# Designing a minibinder for a MEKHLA domain

How does a small protein grip a surface where greasy side chains sit among charged ones? Covering nonpolar groups is favorable, but a nearby charge that loses its water needs a partner in return. This is the problem posed by a MEKHLA domain-containing protein from Kiloniella spongiae.

Target sequence: MISEFQEQHAKRLIESFMAVTGKDLITSHEGVREQDTPKINIPKKNIPEKNIFAKSKSVGQQLFEAPFVVVSHNGGDDPILNYGNLAALDLWEMRWEDFTRTPSRKTAEPEFRDDRAVMLKQAKEKGYFDNYTGIRISRSGKRFLIKKAIIWTVPPVIGSKDLDAQKNGQAATFSSWAYLDE

Starting binder: SSILALLYGMTIEELKDDIDYIEELLERLESDPNSDEKDIQDWREILEELKIVYAEKKARQNQ

The predicted pose of the binder on its target:
């Protein structure tokens, strides 16, 4: 069902997340309640009655179907989104093909510099951000505030024919957001 | 330790704003005898990394 890139990149996301946080990305959001987050209108519910058979799914498929958001972009000068799981695609209101051609900056609003500086200080101390808050914009123009996002560096794919994949990329994961009034 | 990869995702204008802000912050911290030296060193390293990425993006803008 998922592509070879989706499978291999999910492994890169999981491995890099473990390296910087010491946690397993797949299970990192267990126990989180989305108390103020609007319910996502995608069939993001994995089939619960298949829990025994869900263990046979590849980690790439598990990440793609996860009920939390994972996104990443490449390391180019104007970074392009290169991965979004099903929850991300629904939240951004994009198909995979459109998502992975979109510059990351076009889906985000700038933060205030005070907030960025605090986040950079935390990243300097920890090697990643673990309490990022920011505004994103879906394809239809809905503004949503992502909360308590973890942002980390995805190491380059050495020897890739894609030159931007040979640079450090960035990934984010979160399970909480709130739509903003327009 | 290094935050360079995170900084490459920032725009030139965000980088400039943060450089200006942190230079002002460091001026105040370095003049305050109660400041934590480790904290000052962390900000110096952040500023250095910001400047590296900013210069790199500016050089490409001229191409």
């Amino acid at each position: 069902m998922i592509s070879e890139f989706q499978e291999q990149h999910a492994k890169r996301l999981i491995e890099s997340f473990m390296a910087v946080t010491g946690k397993d990305l797949i299970t990192s959001h267990e126990g989180v309640r989305e108390q103020d987050t609007p319910k996502i209108n995608i069939p993001k519910k994995n089939i619960p009655e298949k829990n025994i058979f869900a263990k046979s799914k590849s980690v790439g498929q598990q990440l793609f179907e996860a009920p939390f958001v994972v996104v990443s972009h490449n390391g180019g000068d104007d970074p392009i989104l290169n991965y979004g799981n099903l929850a991300a695609l629904d939240l951004w209101e994009m198909r995979w093909e459109d998502f992975t051609r979109t510059p990351s900056r076009k889906t985000a609003e700038p933060e205030f510099r005070d907030d960025r500086a605090v986040m950079l200080k935390q990243a300097k101390e920890k090697g990643y951000f673990d309490n990022y808050t920011g505004i994103r914009i879906s394809r239809s123009g809905k503004r949503f505030l992502i909360k308590k996002a973890i942002i980390w560096t995805v190491p380059p794919v050495i020897g890739s024919k894609d030159l931007d994949a040979q640079k450090n990329g960035q990934a984010a994961t979160f399970s909480s957001w709130a739509y903003l009034d327009e | 330790s290094s935050i360079l990869a995170l900084l490459y995702g920032m725009t030139i204008e965000e980088l400039k704003d943060d450089i200006d802000y942190i230079e002002e912050l460091l001026e105040r911290l370095e003049s305050d005898p109660n400041s934590d030296e480790k904290d000052i060193q962390d900000w110096r390293e952040i500023l250095e990394e910001l400047k590296i990425v900013y210069a790199e993006k500016k050089a490409r803008q001229n191409q």

All structures and effects on binding here are computed predictions, with nothing measured.

The binder has 63 residues in three helices, and every residue named with a higher number belongs to the target. Each variant is built from, and compared with, the best design so far, called the reference.

## The binder's contacts along the target helix

The first edit is Asp42Val. Asp42, in helix 3, forms a salt bridge with target Lys121 but also lies near the like charge of Glu125. The variant is a better predicted binder and becomes the reference. Val42 packs against Glu125, while binder Leu6 gains contact with Met119 and Leu120. Relief from repulsion may outweigh the lost salt bridge.

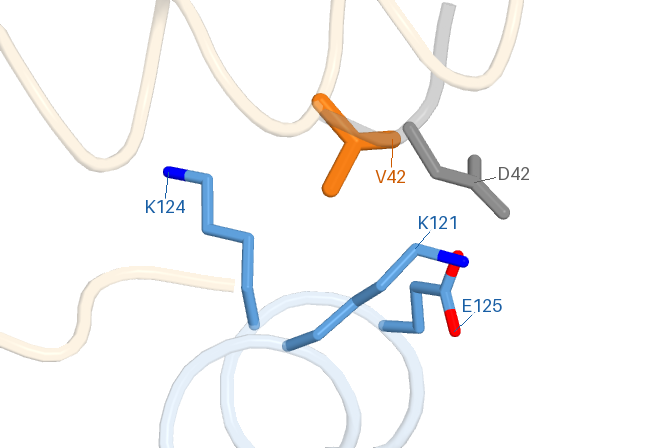
Asp42Val beside Lys121, Lys124 and Glu125, with the old side chain gray, the new one orange and target residues blue. These views use one predicted model apiece and draw its polar contacts as dashes; the text counts only contacts that most of the models share.

Next comes Leu7Lys/Tyr21Leu/Val42Leu/Glu56Asp. Leu7 rests on target Leu120, Tyr21 lies against Arg113 and Ala117 and hydrogen-bonds to Asp114, Val42 meets Glu125, and Glu56 sits near Asp77. This combination is predicted to weaken binding greatly. The binder shifts, and although both new leucines find contacts, Lys7 and Asp56 make no lasting ones. Lysine is plausibly a poor partner for Leu120, but the edits cannot be separated.

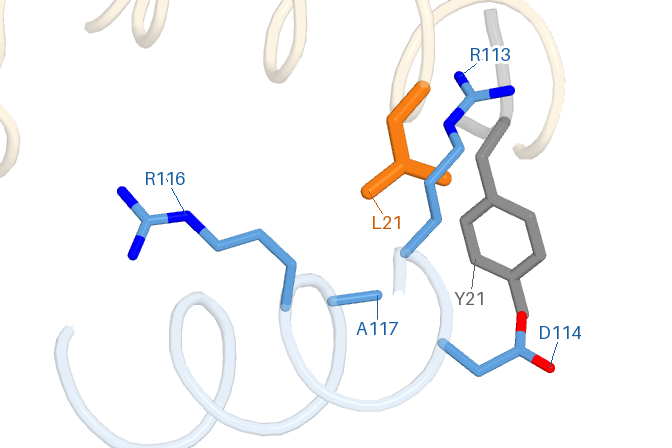
Tyr21Leu with target Arg113, Asp114, Arg116 and Ala117.

Leu7Met/Glu14Ser/Lys57His alters the same Leu120 contact, Glu14's salt bridge with Arg116, and Lys57's hydrogen bond to the Asp77 backbone. By the model, the variant is much less likely to bind. In a shifted pose, Ser14 hydrogen-bonds to Arg116, while Met7 and His57 lose their hold. Loosening contacts on all three helices at once may explain the drop.

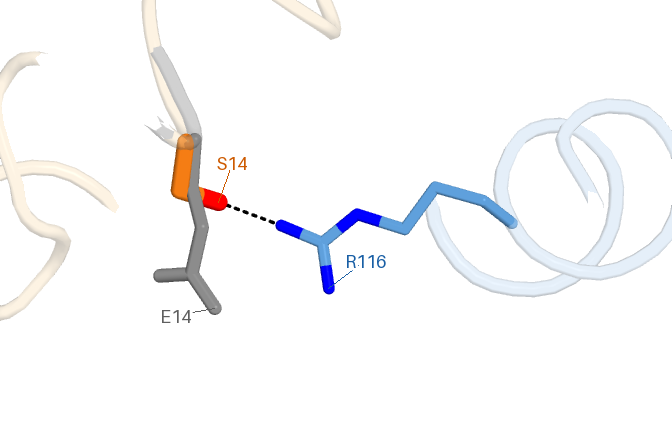
Glu14Ser near target Arg116, with the old binder laid onto the new pose.

Asp18Arg reverses the charge of a helix 2 residue that packs against and pairs with target Arg116. The result is a far poorer predicted binder. No reliable placement on the target emerges, probably because an attraction has become a repulsion between arginines.

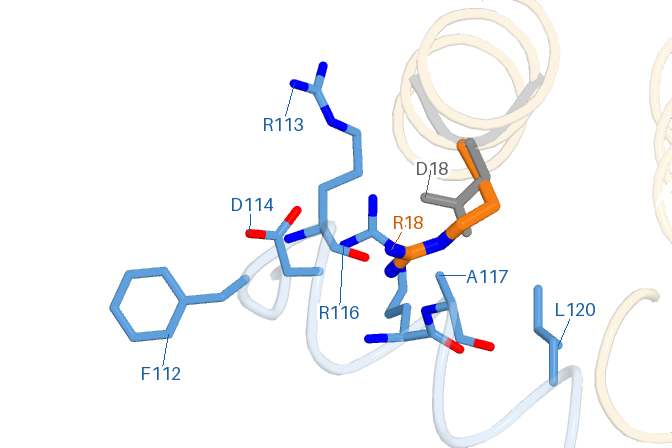
Asp18Arg laid onto the earlier pose, among target residues including Arg113, Arg116 and Leu120.

In Tyr8Leu/Asp18Gly/Val42Ala/Glu45Lys, the outgoing Tyr8 touches target Asp77 and Pro79, Val42 touches Glu125, and Asp18 and Glu45 pair with Arg116 and Lys124. We expect a much weaker binder from this set. Its position is again uncertain. Losing acidic partners for the basic target helix is a likely cause, though no edit is isolated.

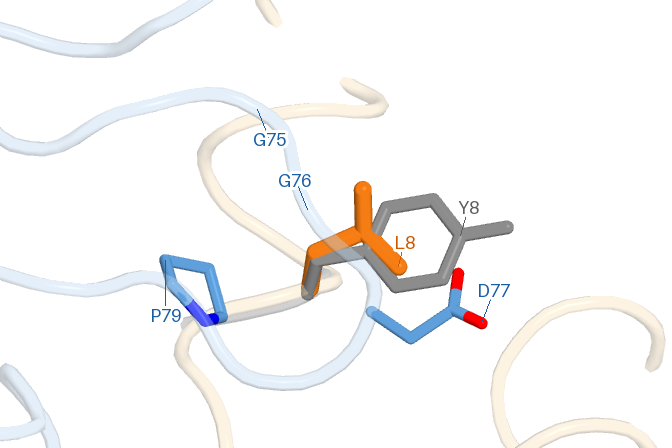
Tyr8Leu laid onto the earlier pose, beside target Gly75, Gly76, Asp77 and Pro79.

## The groove between the target's helix and strands

Leu6Phe/Thr11Ser/Tyr21Gly/Trp43Phe spans the interface. Leu6 contacts target Met119, Leu120 and Gln170, and Thr11 has no regular partner. Tyr21 meets Arg113, Asp114 and Ala117, while Trp43 covers Ala117 and Lys121. Together these edits are predicted to strengthen binding, and all pass into the reference.

The binder settles differently, with Phe6 against Ala123 and Ile151 and its backbone hydrogen-bonded to Gln170. Phe43 keeps the tryptophan's partners, and Ser11 and Gly21 only graze the target. Binder Ile22 now reaches Ala117. The ring at position 6 may fill the groove better, or smaller residues at 21 and 43 may permit the new fit.

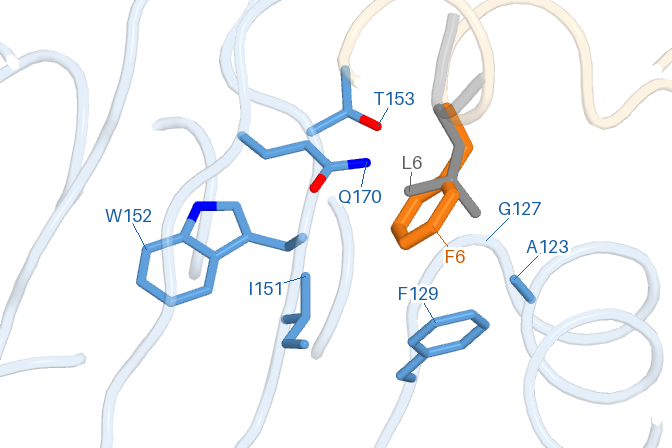
Leu6Phe near target Ala123, Ile151 and Gln170, with the old binder laid onto the new pose.

Ala5Arg/Met10Glu/Ile22Pro/Glu45Gln replaces two lightly engaged residues, Ala5 near target Thr153 and Asn168 and Met10 near Pro79, Arg116 and Gln170. It also changes Ile22, packed on Ala117 and Leu120, and Glu45, paired with Lys124. The model finds binding far less likely. It cannot place the binder with confidence. Proline lacks the backbone NH that a helix needs and may distort helix 2, while glutamine cannot sustain the salt bridge.

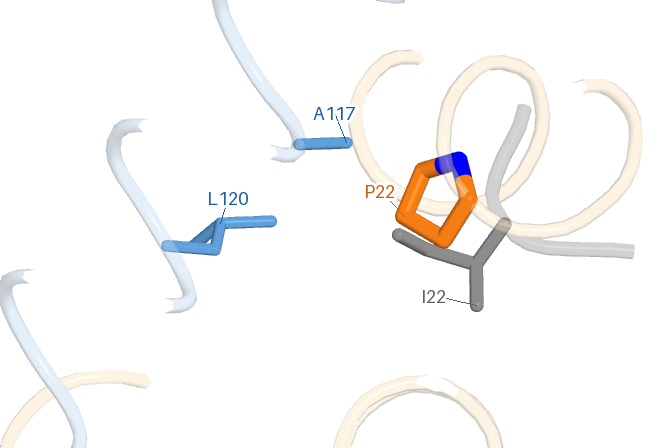
Ile22Pro with target Ala117 and Leu120.

Phe6Asp swaps the ring lying against Ala123 and Ile151 for a short acid. Predicted binding weakens sharply. Asp6 hydrogen-bonds to target Thr153 but gives up the nonpolar packing. Those bonds apparently cannot repay both the lost packing and the cost of taking a carboxylate out of water.

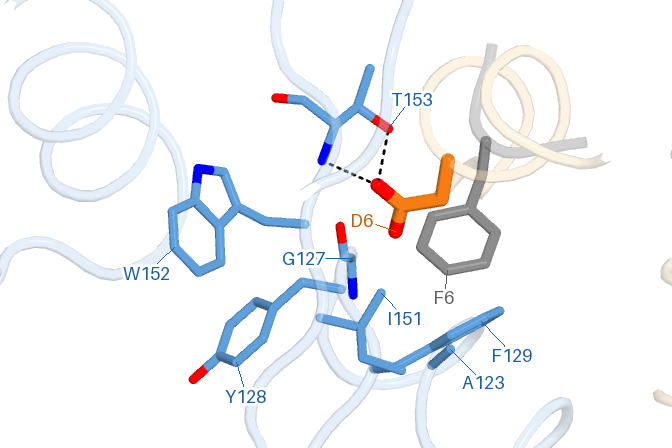
Phe6Asp among target residues including Ala123, Ile151, Trp152 and Thr153.

## The loop edge and the central patch

Ser11Arg lengthens a binder loop residue that brushes target Asp77, Asp78 and Pro79. This variant is a poorer predicted binder. Arg11 packs against Pro79 and Arg105 without pairing with either aspartate, and binder Lys57 loses its packing on Asp77. Bringing a positive charge up to Arg105 may cost more than the added contact returns.

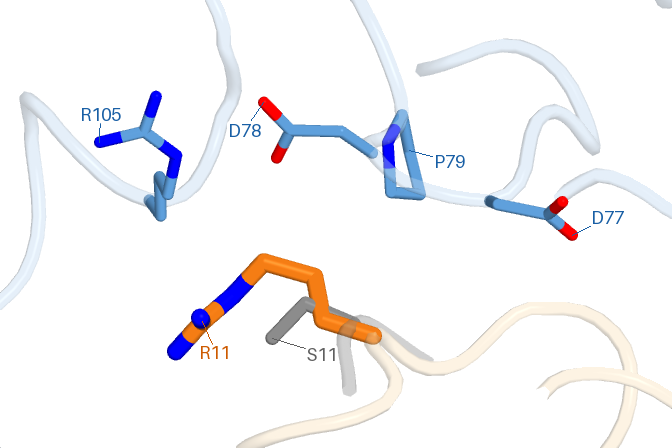
Ser11Arg beside target Asp77, Asp78, Pro79 and Arg105.

Consider Leu7Tyr/Glu24Arg/Ile46Phe/Glu49Gln. Leu7 now only skims target Leu120, and Ile46 packs against Leu120, Lys121 and Lys124. Glu24 pairs with Arg113, and Glu49 with Lys124. The variant is expected to be a far weaker binder. No dependable pose is found. Both acids are gone, and the bulky rings may also crowd the area around Leu120.

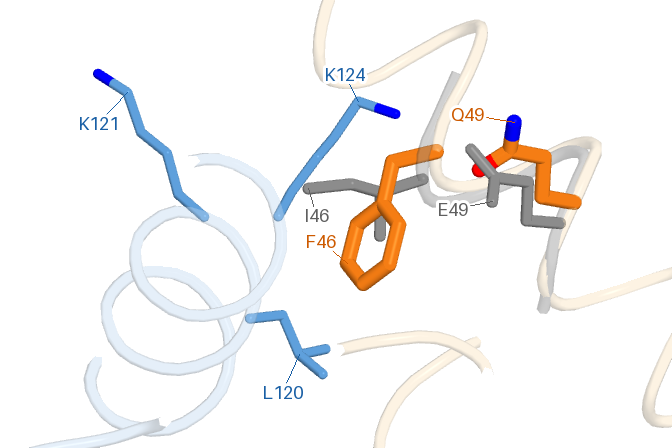
Ile46Phe/Glu49Gln laid onto the earlier pose, with target Leu120, Lys121 and Lys124.

With Phe6Leu/Gly9Ala/Ile22His/Glu24Pro, the contacts at stake are Phe6 in the groove, Gly9's backbone hydrogen bond to His73, Ile22 on Ala117 and Leu120, and Glu24's bridge to Arg113. A much poorer predicted binder results. Leu6 meets Tyr128 and Trp152 instead, Ala9 keeps its bond and adds Gln170, and His22 retains the isoleucine's partners. Pro24 disengages, and binder Asp17 also loses its bridge to Arg113. A disturbed helix 2 and altered groove packing could both contribute.

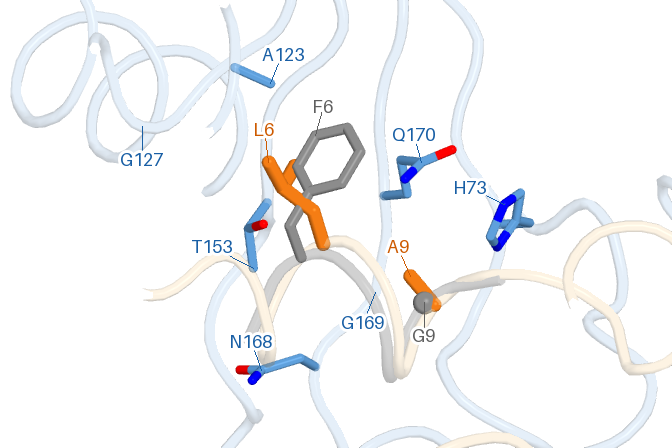
Phe6Leu/Gly9Ala with target residues including His73, Ala123 and Gln170.

## Helix 1 and the packing around Leu120

Ile3Leu/Tyr8Arg/Ser35Ala changes Ile3, which rests on target Ala123 and Lys124; Tyr8, which grazes Gly75 and Asn168; and Ser35, a loop residue without a steady partner. By the model this variant is more likely to bind, so it becomes the reference. Leu3 keeps the same partners, Arg8 packs against Asn168, and Ala35 stays unengaged, while binder Ser1 loses its hydrogen bonds to Lys124. These contacts do not clearly explain the gain.

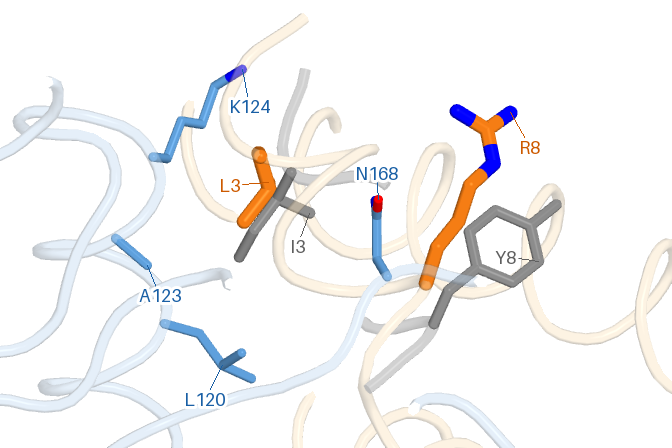
Ile3Leu/Tyr8Arg with target Leu120, Ala123, Lys124 and Asn168.

Ile22Phe/Leu25Lys/Phe43Arg/Glu49Phe edits the residues around target Ala117. Ile22 covers it and Leu120, Leu25 brushes it, and Phe43 covers it and Lys121. Farther along, Glu49 pairs with Lys124. The set is predicted to weaken binding severely. Phe22 keeps the old contacts, but Lys25 merely grazes Asp114, Arg43 faces the like charge of Lys121, and Phe49 has no stable partner. Trading packing and a salt bridge for repulsion is a likely cause.

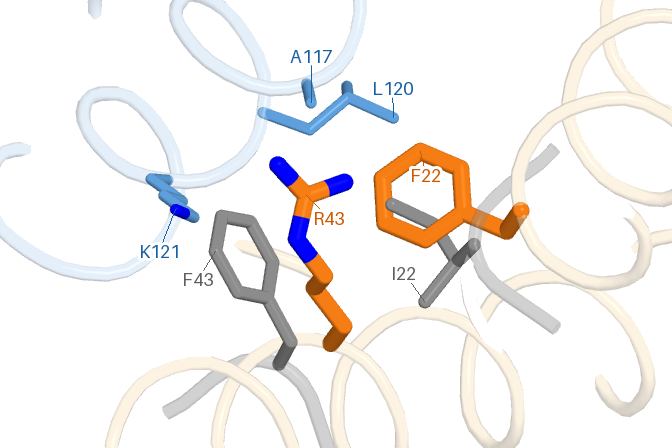
Ile22Phe/Phe43Arg with target Ala117, Leu120 and Lys121.

Leu7Ile/Arg8Gln/Gly9Ala/Met10Phe rewrites the end of helix 1 and the start of the following loop. Arg8 packs on target Asn168. The others touch only lightly: Leu7 at Leu120, Gly9 around His73, Pro79 and Asn168 to Gln170, and Met10 at Arg116 and Gln170. The variant is expected to be a stronger binder and is adopted as the reference.

Gln8 hydrogen-bonds to the side chain and backbone of Asn168, Ala9 packs against Gly169 and Gln170, and Phe10 covers Met119 and Leu120. Ile7 remains peripheral. Firmer contacts on both sides of the groove probably outweigh the loss of backbone hydrogen bonds from binder Ala5 and Phe6 and of Lys57's bridge to Asp77. Gly9Ala also appeared in a rejected variant, a reminder that a group's outcome says little about any one member.

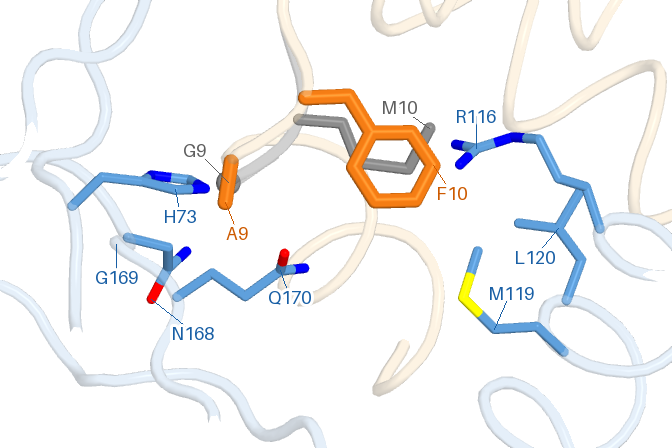
Gly9Ala/Met10Phe with target residues including Met119, Leu120, Gly169 and Gln170.

Ile22Val trims one carbon from the side chain covering target Ala117 and Leu120. Predicted binding is essentially unchanged, and the reference keeps isoleucine. Val22 only brushes Leu120, suggesting that this position tolerates slightly less packing.

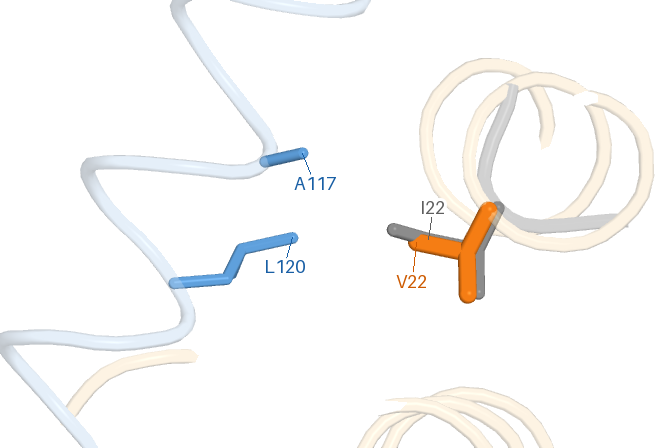
Ile22Val with target Ala117 and Leu120.

## What the site asks of a binder

The best design is the one completed by Leu7Ile/Arg8Gln/Gly9Ala/Met10Phe. It is a far better predicted binder than the starting design, and its interface is modelled with confidence.

Final binder: SSLLAFIQAFSIEELKDDIDGIEELLERLESDPNADEKDIQVFREILEELKIVYAEKKARQNQ

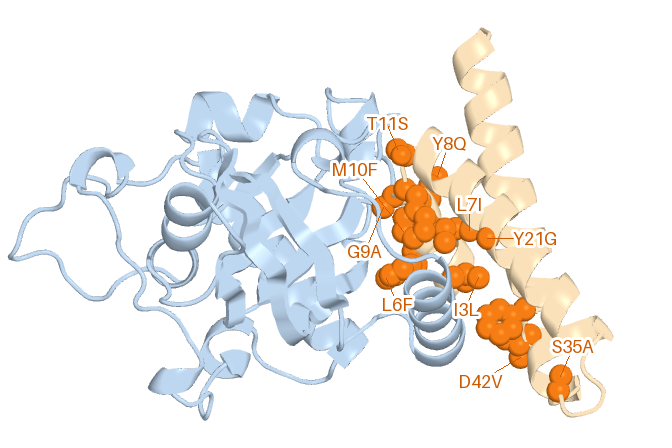
The final complex, with the target pale blue, the binder pale orange and side chains that differ from the start as orange spheres.

The predictions favor nonpolar cover for target Ala117, Met119, Leu120, Ala123 and Ile151. Binder Phe6 and Phe10 supply rings at the groove, supported by Leu3, Phe43, Ile46 and either isoleucine or valine at 22. At the groove's edge, Gln8 offers hydrogen bonds to Asn168, and the small Ala9 fits against Gly169 and Gln170. Most of these were introduced in groups or never changed alone, so their individual worth is uncertain.

Around that patch, the predictions favor acids facing the target's bases: Asp18 for Arg116, Asp17 and Glu24 for Arg113, Glu13 for Arg105, Asp39 for Lys121, and Glu45 and Glu49 for Lys124. Position 42 is the exception, where neutral valine is preferred to aspartate beside Glu125.

The single edits argue against aspartate at 6 and arginine at 11 or 18. The combined edits suggest, less directly, avoiding proline in helix 2, positive charge facing Lys121, and the removal of acids that pair with Arg113 or Lys124.